The target was a Lactobacillaceae protein annotated as HMG-I and HMG-Y, DNA-binding regulatory protein, TetR.

Target sequence: MGRKKSFNTDDVLSQIGQIFIKKGYNGTSLDDIVECTGLLRGSLYATFGSKQGMFISALKLSLERSNNQLKWGLLIVAMLEVTSRNKKVYDIVQAWYVEHQNEKIAEKIGLELLKHSGLIE

Starting minibinder sequence: HSKEKLNKKGRENLRKKFKVFDYDFVKAVKNAIKKTKDPKERKRLENALKILDKLRPTLENAIYENEFEEDFLLALKEMPAEIMKAAE

The predicted pose of the binder on its target:
């Protein structure tokens, strides 16, 4: 297999995830992603397809790696801004919710939202 | 710099521009395949067509997922180089 990329995809997705957490989904532009990753739009599109694809890829990585800080930030952004209008993201978050459902999951999500909003530490 | 968000007409315009890009790229690569005598370059050109085939659905879907026309058009301008690099 020949060399296809000059960057580490997981590192790029972590950078993308962090900017989405910082600025939200709607507040993050392609310019923001280009700036934080150092990748051209062509490279980003060829690898991830779209802004939506970039978000989905970052969310999936965070769930697979169990990176709590990245995971919770992206889940909260998805719930607040994306699941209501995006079926693919809705399905991912719903599957995660079903898998992790217990009597305290709503309380945990609420606490993580309070942390995301800066109302608690 | 302020950008105008895409509406239905803007997305139709992008679809037309993507079809022109697709046709032009495929035609240019097929013409190069006919002209080349180098088996390695011929293989690379054939790989480029396969890569475009794989990317085409993703790029078509991106037309409907983008907020701004310029982001997609700039990606298309860079896409031939990305495809040829991946074809190596």
């Amino acid at each position: 297999m020949g060399r296809k990329k000059s960057f580490n995809t997981d590192d790029v997705l972590s950078q993308i995830g962090q900017i989405f957490i910082k600025k939200g989904y709607n507040g993050t532009s392609l310019d923001d992603i280009v700036e934080c990753t150092g990748l051209l739009r062509g490279s980003l599109y060829a690898t991830f397809g779209s802004k939506q694809g970039m978000f989905i890829s970052a969310l999936k990585l965070s769930l697979e790696r169990s990176n709590n800080q990245l995971k919770w930030g992206l889940l909260i952004v998805a719930m607040l801004e994306v699941t209501s209008r995006n079926k693919k993201v809705y399905d991912i978050v719903q599957a995660w919710y079903v898998e992790h459902q217990n009597e305290k999951i709503a309380e945990k999500i609420g606490l993580e939202l309070l942390k995301h909003s800066g109302l608690i530490e | 710099h302020s950008k105008e968000k895409l509406n239905k007409k803007g997305r139709e315009n992008l679809r037309k521009k993507f079809k022109v890009f697709d046709y032009d790229f495929v035609k240019a690569v097929k013409n190069a395949i006919k002209k080349t005598k180098d088996p390695k370059e011929r293989k690379r050109l054939e790989n480029a067509l396969k890569i475009l085939d794989k990317l085409r659905p993703t790029l078509e879907n991106a037309i409907y997922e983008n907020e701004f026309e310029e982001d997609f058009l700039l990606a298309l301008k860079e896409m031939p180089a990305e495809i040829m690099k991946a074809a190596e």

Nothing here was measured at the bench; every structure and outcome came from computational prediction.

Trial 1 changed the binder from A to I at position 75 and from A to K at position 86. Against the starting design, the prediction was better binding. Like the alanine, I75 lay against target R41 and Y45, where its larger side chain may have filled more space. K86 reached target A46, whereas the alanine it replaced had no steady partner. The pose also shifted: binder E65 gained hydrogen bonds to target Y45 and the K51 backbone, while binder E67 lost its salt bridge to that lysine. Neither mutation could take sole credit, and both entered the running best.

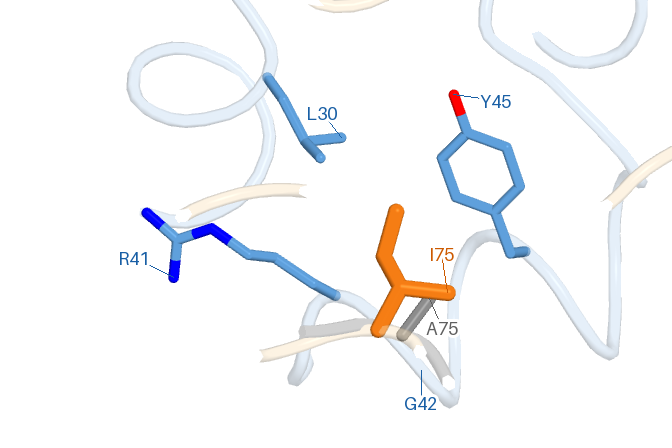
A to I at position 75, with the old side chain gray, the new one orange, and target L30, R41, G42 and Y45 blue. The close-ups each come from a single predicted structure, whose polar contacts are dashed; the text follows the consensus of the predictions, so the two can differ.

Trial 2 paired L to W at position 74 with K to Y at position 85. Think of this as a large downgrade to predicted binding. Binder L74 had rested on target R41, while position 85 had no steady contact. Tryptophan may have been too bulky, but the variant could not be placed reliably, and it was dropped.

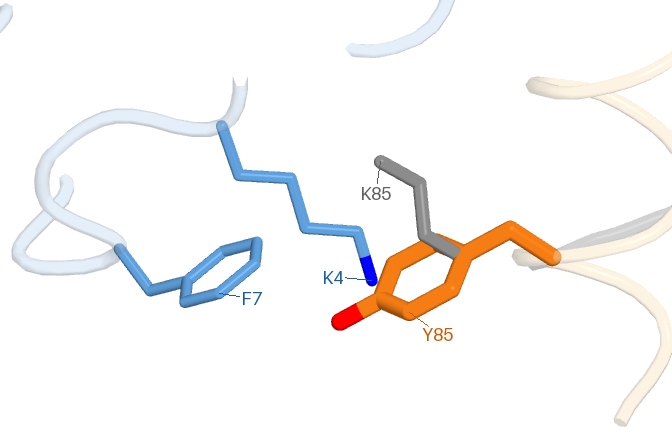
K to Y at position 85, laid onto the earlier pose, with target K4 and F7.

Trial 3 made K to E at position 40 and M to V at position 79. The variant's predicted affinity fell sharply. Binder K40 had no lasting target contact, but M79 had covered target G42 and A46. Valine is shorter and less suited to helices, which may have mattered, though no dependable pose emerged. The running best stood.

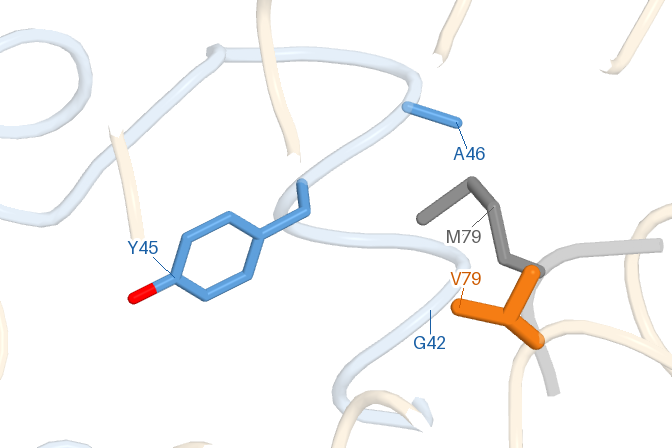
M to V at position 79, with target G42, Y45 and A46.

Trial 4 set E to D at position 65 and K to A at position 85 against the running best: predicted worse, and not kept. Binder E65 had hydrogen-bonded to target Y45 and the backbone of K51 and Q52. Aspartate keeps the charge but is one carbon shorter, and here it only grazed target Y45 and S50. Position 85 had no steady contact either way, so lost reach seemed the likelier cause.

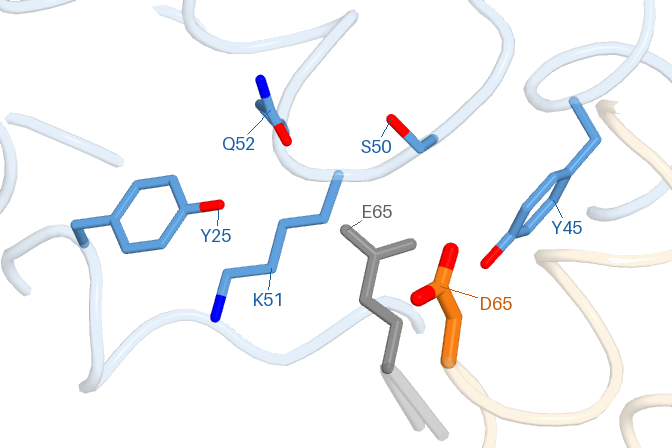
E to D at position 65, with target Y25, Y45, S50, K51 and Q52.

Trial 5 combined L to Y at position 74 with I to G at position 75. This amounted to a major downgrade in modelled binding, and was discarded. Both original residues had touched target R41, with the isoleucine also meeting target Y45. No trustworthy pose remained, plausibly because glycine removes that packing and loosens a helix, although the tyrosine may have contributed.

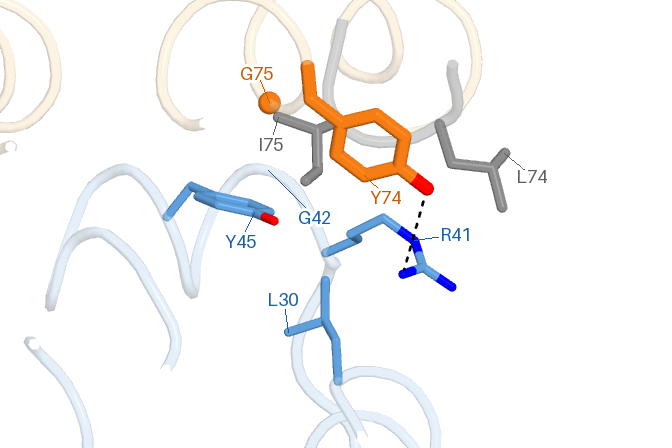
I to G at position 75 and L to Y at position 74, with target L30, R41, G42 and Y45.

Trial 6 introduced K to R at position 3 and T to I at position 58. Predicted affinity was roughly maintained. Binder K3 had formed a salt bridge with target D31, which the arginine scarcely reached. Binder I58 kept the threonine's contact with target G49 and added Y45. A loss and a gain may have cancelled, or neither mattered much. Neither was carried forward.

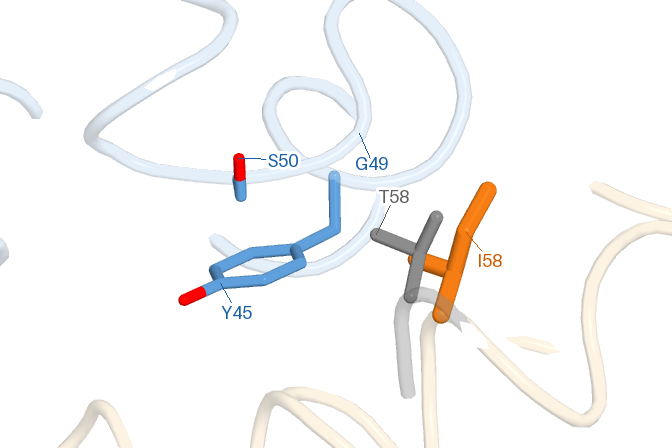
T to I at position 58, with target Y45, G49 and S50.

Trial 7 compared L to D at position 55 plus E to K at position 82 with the running best: predicted far worse. Binder L55 had brushed target Y45 and A46, while E82 had lain over target G42, S43 and A46, hydrogen-bonding to the serine. Either the new charge or the reversed one could have disturbed this patch. The pose was uncertain, and both were dropped.

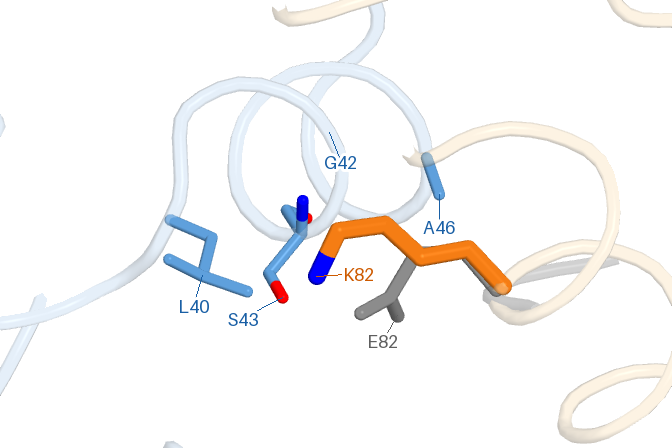
E to K at position 82, laid onto the earlier pose, with target L40, G42, S43 and A46.

Trial 8 made D to R at position 71 and E to H at position 78. Read this as a steep downgrade to expected binding. Binder D71 had formed a salt bridge with target R41, which an arginine would tend to repel. Binder E78 had hydrogen-bonded to the backbone of target R41 and G42, a job well suited to a carboxylate. Either loss could explain why no reliable pose was found, and the running best stayed.

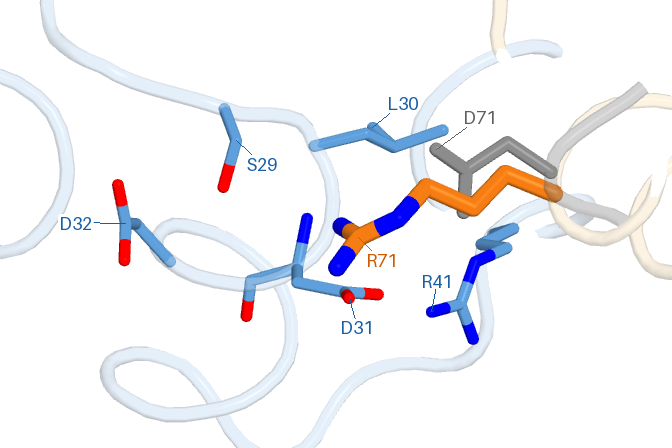
D to R at position 71, laid onto the earlier pose, with target S29, L30, D31, D32 and R41.

Trial 9 joined A to L at position 62 with E to K at position 82. Computed affinity decreased greatly, and the pair was left behind. The small binder A62 had fitted against target Y45, where leucine may have lacked room. Both variants with lysine at position 82 lacked a credible pose, which cast suspicion on it without isolating it.

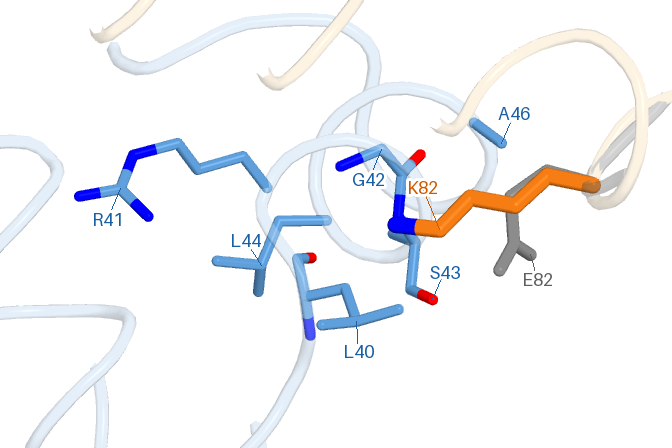
E to K at position 82, laid onto the earlier pose, with target L40, R41, G42, S43, L44 and A46.

Trial 10 weighed N to I at position 61 and E to I at position 82 against the running best: predicted far better. Position 61, previously without a steady partner, now rested on target S50. Binder I82 stayed on target G42 and S43 despite giving up the hydrogen bond and the contact with target A46, suggesting that nonpolar cover suited these small residues. Elsewhere, binder N66 gained a hydrogen bond to target R41 and binder I75 reached target G42, while some other contacts lapsed. Both mutations joined the running best, sharing the credit.

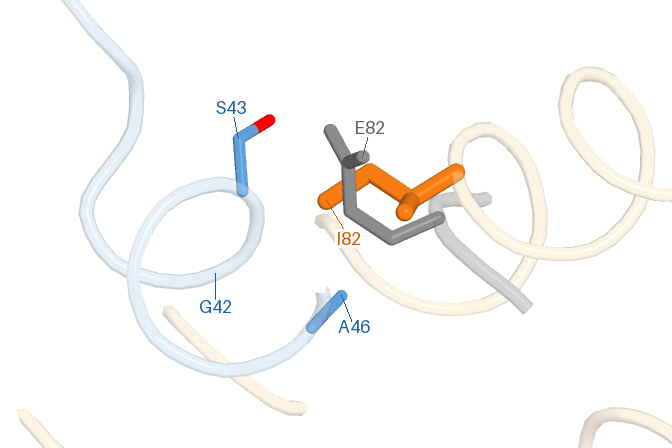
E to I at position 82, with target G42, S43 and A46.

Trial 11 made E to R at position 65 and E to M at position 78. Think of the pair as a severe downgrade to predicted binding. Both glutamates had hydrogen-bonded to the target backbone, at K51 and G42 respectively. Neither replacement accepts such bonds as a carboxylate does, a likely reason for the unresolved pose. Neither was kept.

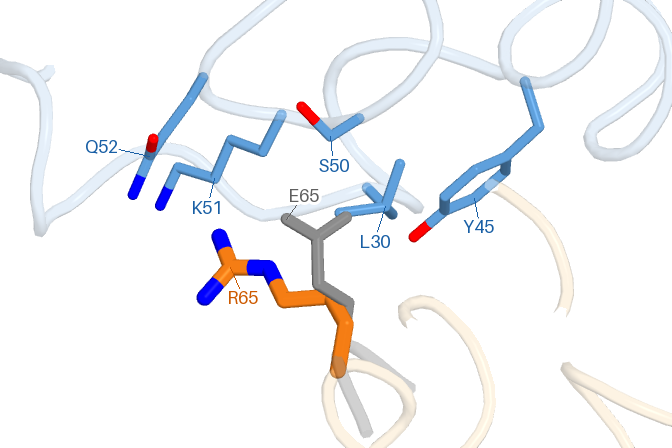
E to R at position 65, laid onto the earlier pose, with target L30, Y45, S50, K51 and Q52.

Trial 12 paired T to I at position 58 with N to V at position 66. The variant's modelled affinity decreased, leaving the running best unchanged. Position 58 touched target Y45 and G49 as before. Binder V66 lost the asparagine's hydrogen bonds to target R41 and Y45 and only skimmed target L30 and Y45. Contacts gained by binder D71, L74 and E78 apparently did not compensate.

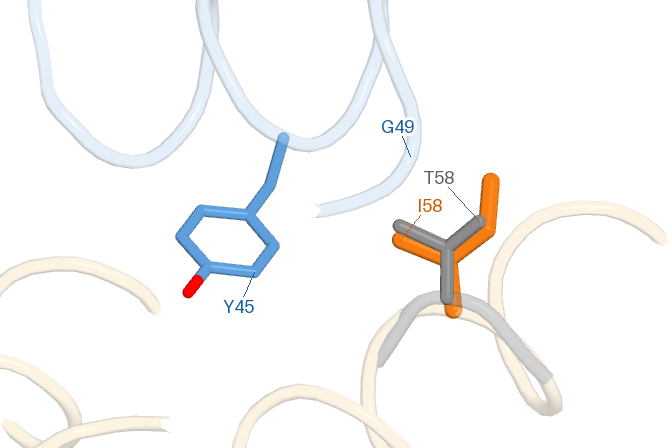
T to I at position 58, with target Y45 and G49.

Trial 13 set I to Q at position 61 and E to D at position 65 against the running best: predicted far worse. Binder Q61 lost the contact with target S50. Binder D65 kept the hydrogen bond to target Y45 but none of the glutamate's packing or backbone bonding. Together they probably loosened the hold around target S50, and they were dropped.

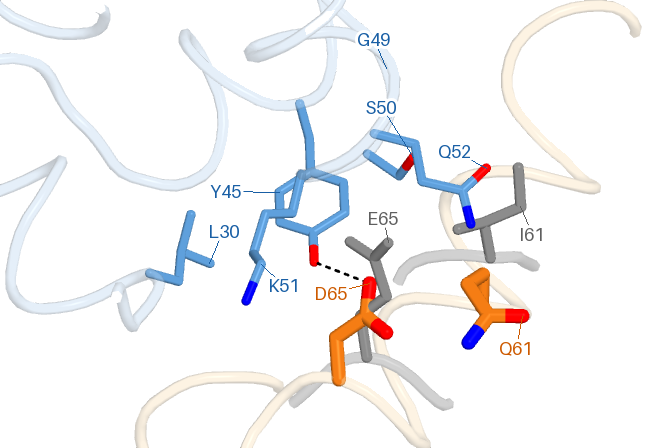
E to D at position 65 and I to Q at position 61, with target L30, Y45, G49, S50, K51 and Q52.

Trial 14 combined T to I at position 58 with E to D at position 65. This counted as a large downgrade to computed binding, and was not retained. Position 58 kept its partners, and binder D65 preserved both hydrogen bonds, losing only packing against target S50 and K51. The contacts did not explain so large a drop.

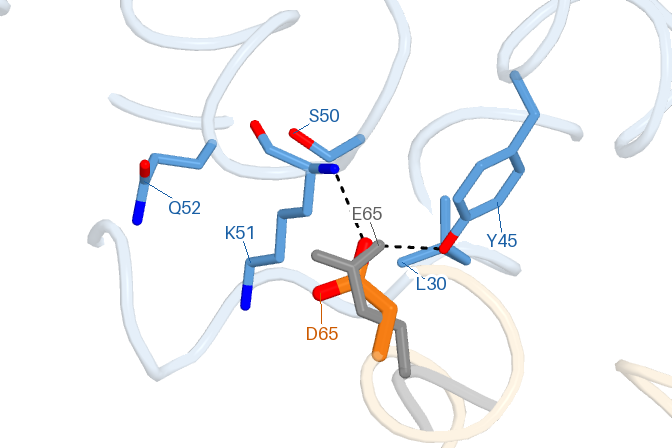
E to D at position 65, with target L30, Y45, S50, K51 and Q52.

Trial 15 combined E to D at position 65 with N to V at position 66. Predicted affinity increased, and the variant became the running best. Binder D65 kept the hydrogen bonds to target Y45 and the K51 backbone and still touched target S50. Binder V66 traded the asparagine's hydrogen bonds for packing on target Y45. Binder D71, L74 and E78 regained contacts with target L30 and R41, as they had in trial 12. Each mutation had previously appeared only in poorer variants, so these neighbours may have fitted in a way that depended on each other.

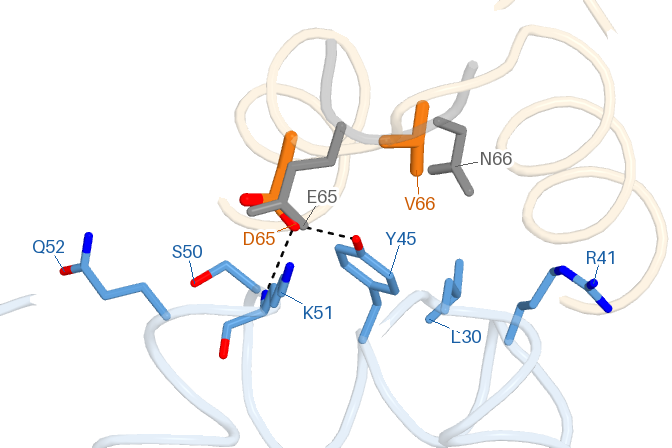
E to D at position 65 and N to V at position 66, with target L30, R41, Y45, S50, K51 and Q52.

Trial 16 compared L to F at position 55 plus E to L at position 78 with the running best: predicted far worse, and discarded. Binder L55 had leaned on target A46, and binder E78 had bonded to the backbone of target R41 and G42, which a leucine side chain cannot do. As with the earlier replacements of E78, no convincing pose emerged, though a second mutation always accompanied them.

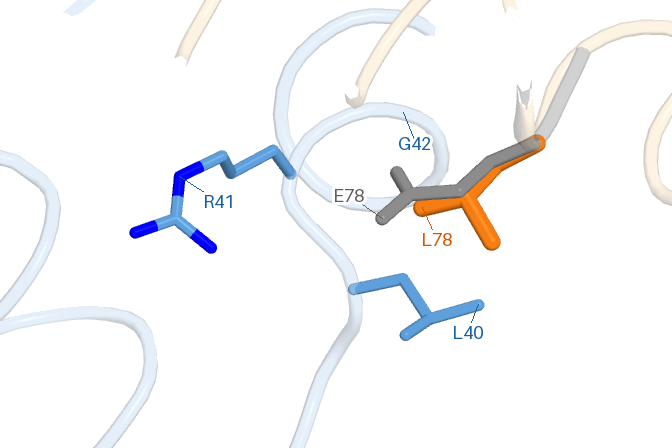
E to L at position 78, laid onto the earlier pose, with target L40, R41 and G42.

Trial 17 made V to Y at position 66 and I to Q at position 75. Consider this a heavy downgrade to expected binding. Both original side chains had pressed on target Y45, and the isoleucine also on target R41 and G42. Added bulk or polarity may have spoiled that fit, but the variant could not be positioned with confidence and was dropped.

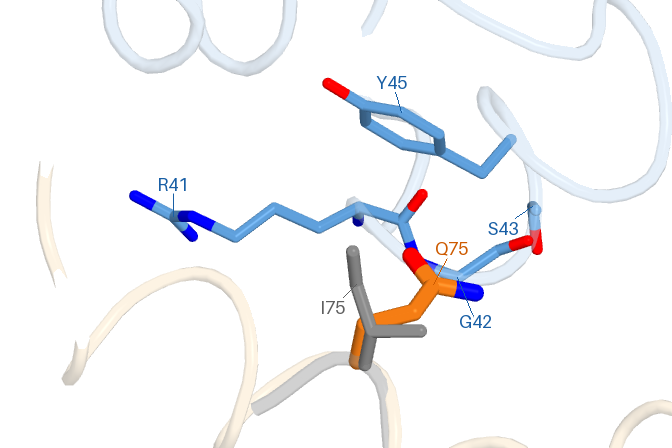
I to Q at position 75, laid onto the earlier pose, with target R41, G42, S43 and Y45.

The best design overall came from trial 15. It carried the new residues I61, D65, V66, I75, I82 and K86, had a confidently modelled interface, and was predicted to bind far better than the start.

Final sequence: HSKEKLNKKGRENLRKKFKVFDYDFVKAVKNAIKKTKDPKERKRLENALKILDKLRPTLEIAIYDVEFEEDFLLILKEMPAIIMKKAE

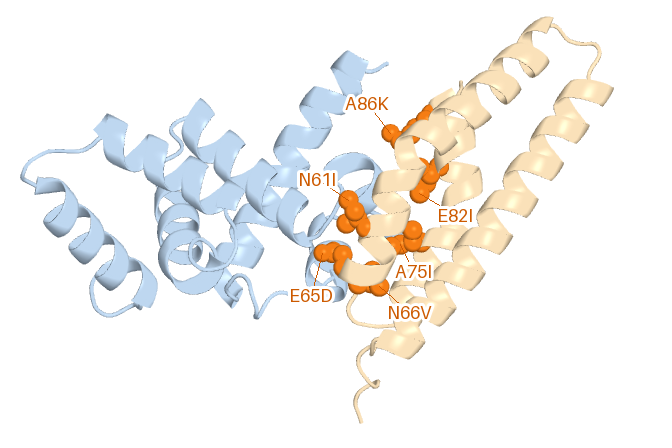
The whole final complex, with the target pale blue, the binder pale orange, and side chains that differ from the start as orange spheres.

The predictions favored a binder that surrounded target Y45 with small or medium side chains: threonine at position 58 and nonpolar residues at 62, 66 and 75. Further nonpolar cover came from binder L55 on target A46, L74 on target R41, and M79 and I82 around target G42. Isoleucine at 61 and lysine at 86 arrived in favorable pairs, but neither was among the final steady contacts. Acidic side chains supplied the polar anchors: binder E78 at the backbone of target R41 and G42, D71 at the charge of target R41, and position 65 at target Y45 and the K51 backbone, where aspartate was favored only alongside valine at 66.

The predictions disfavored variants that lost those acids or carried large aromatics at 74, glycine or glutamine at 75, leucine at 62, valine at 79 or lysine at 82. Because every mutation was tested with a partner, these warnings apply most securely to the combinations tried.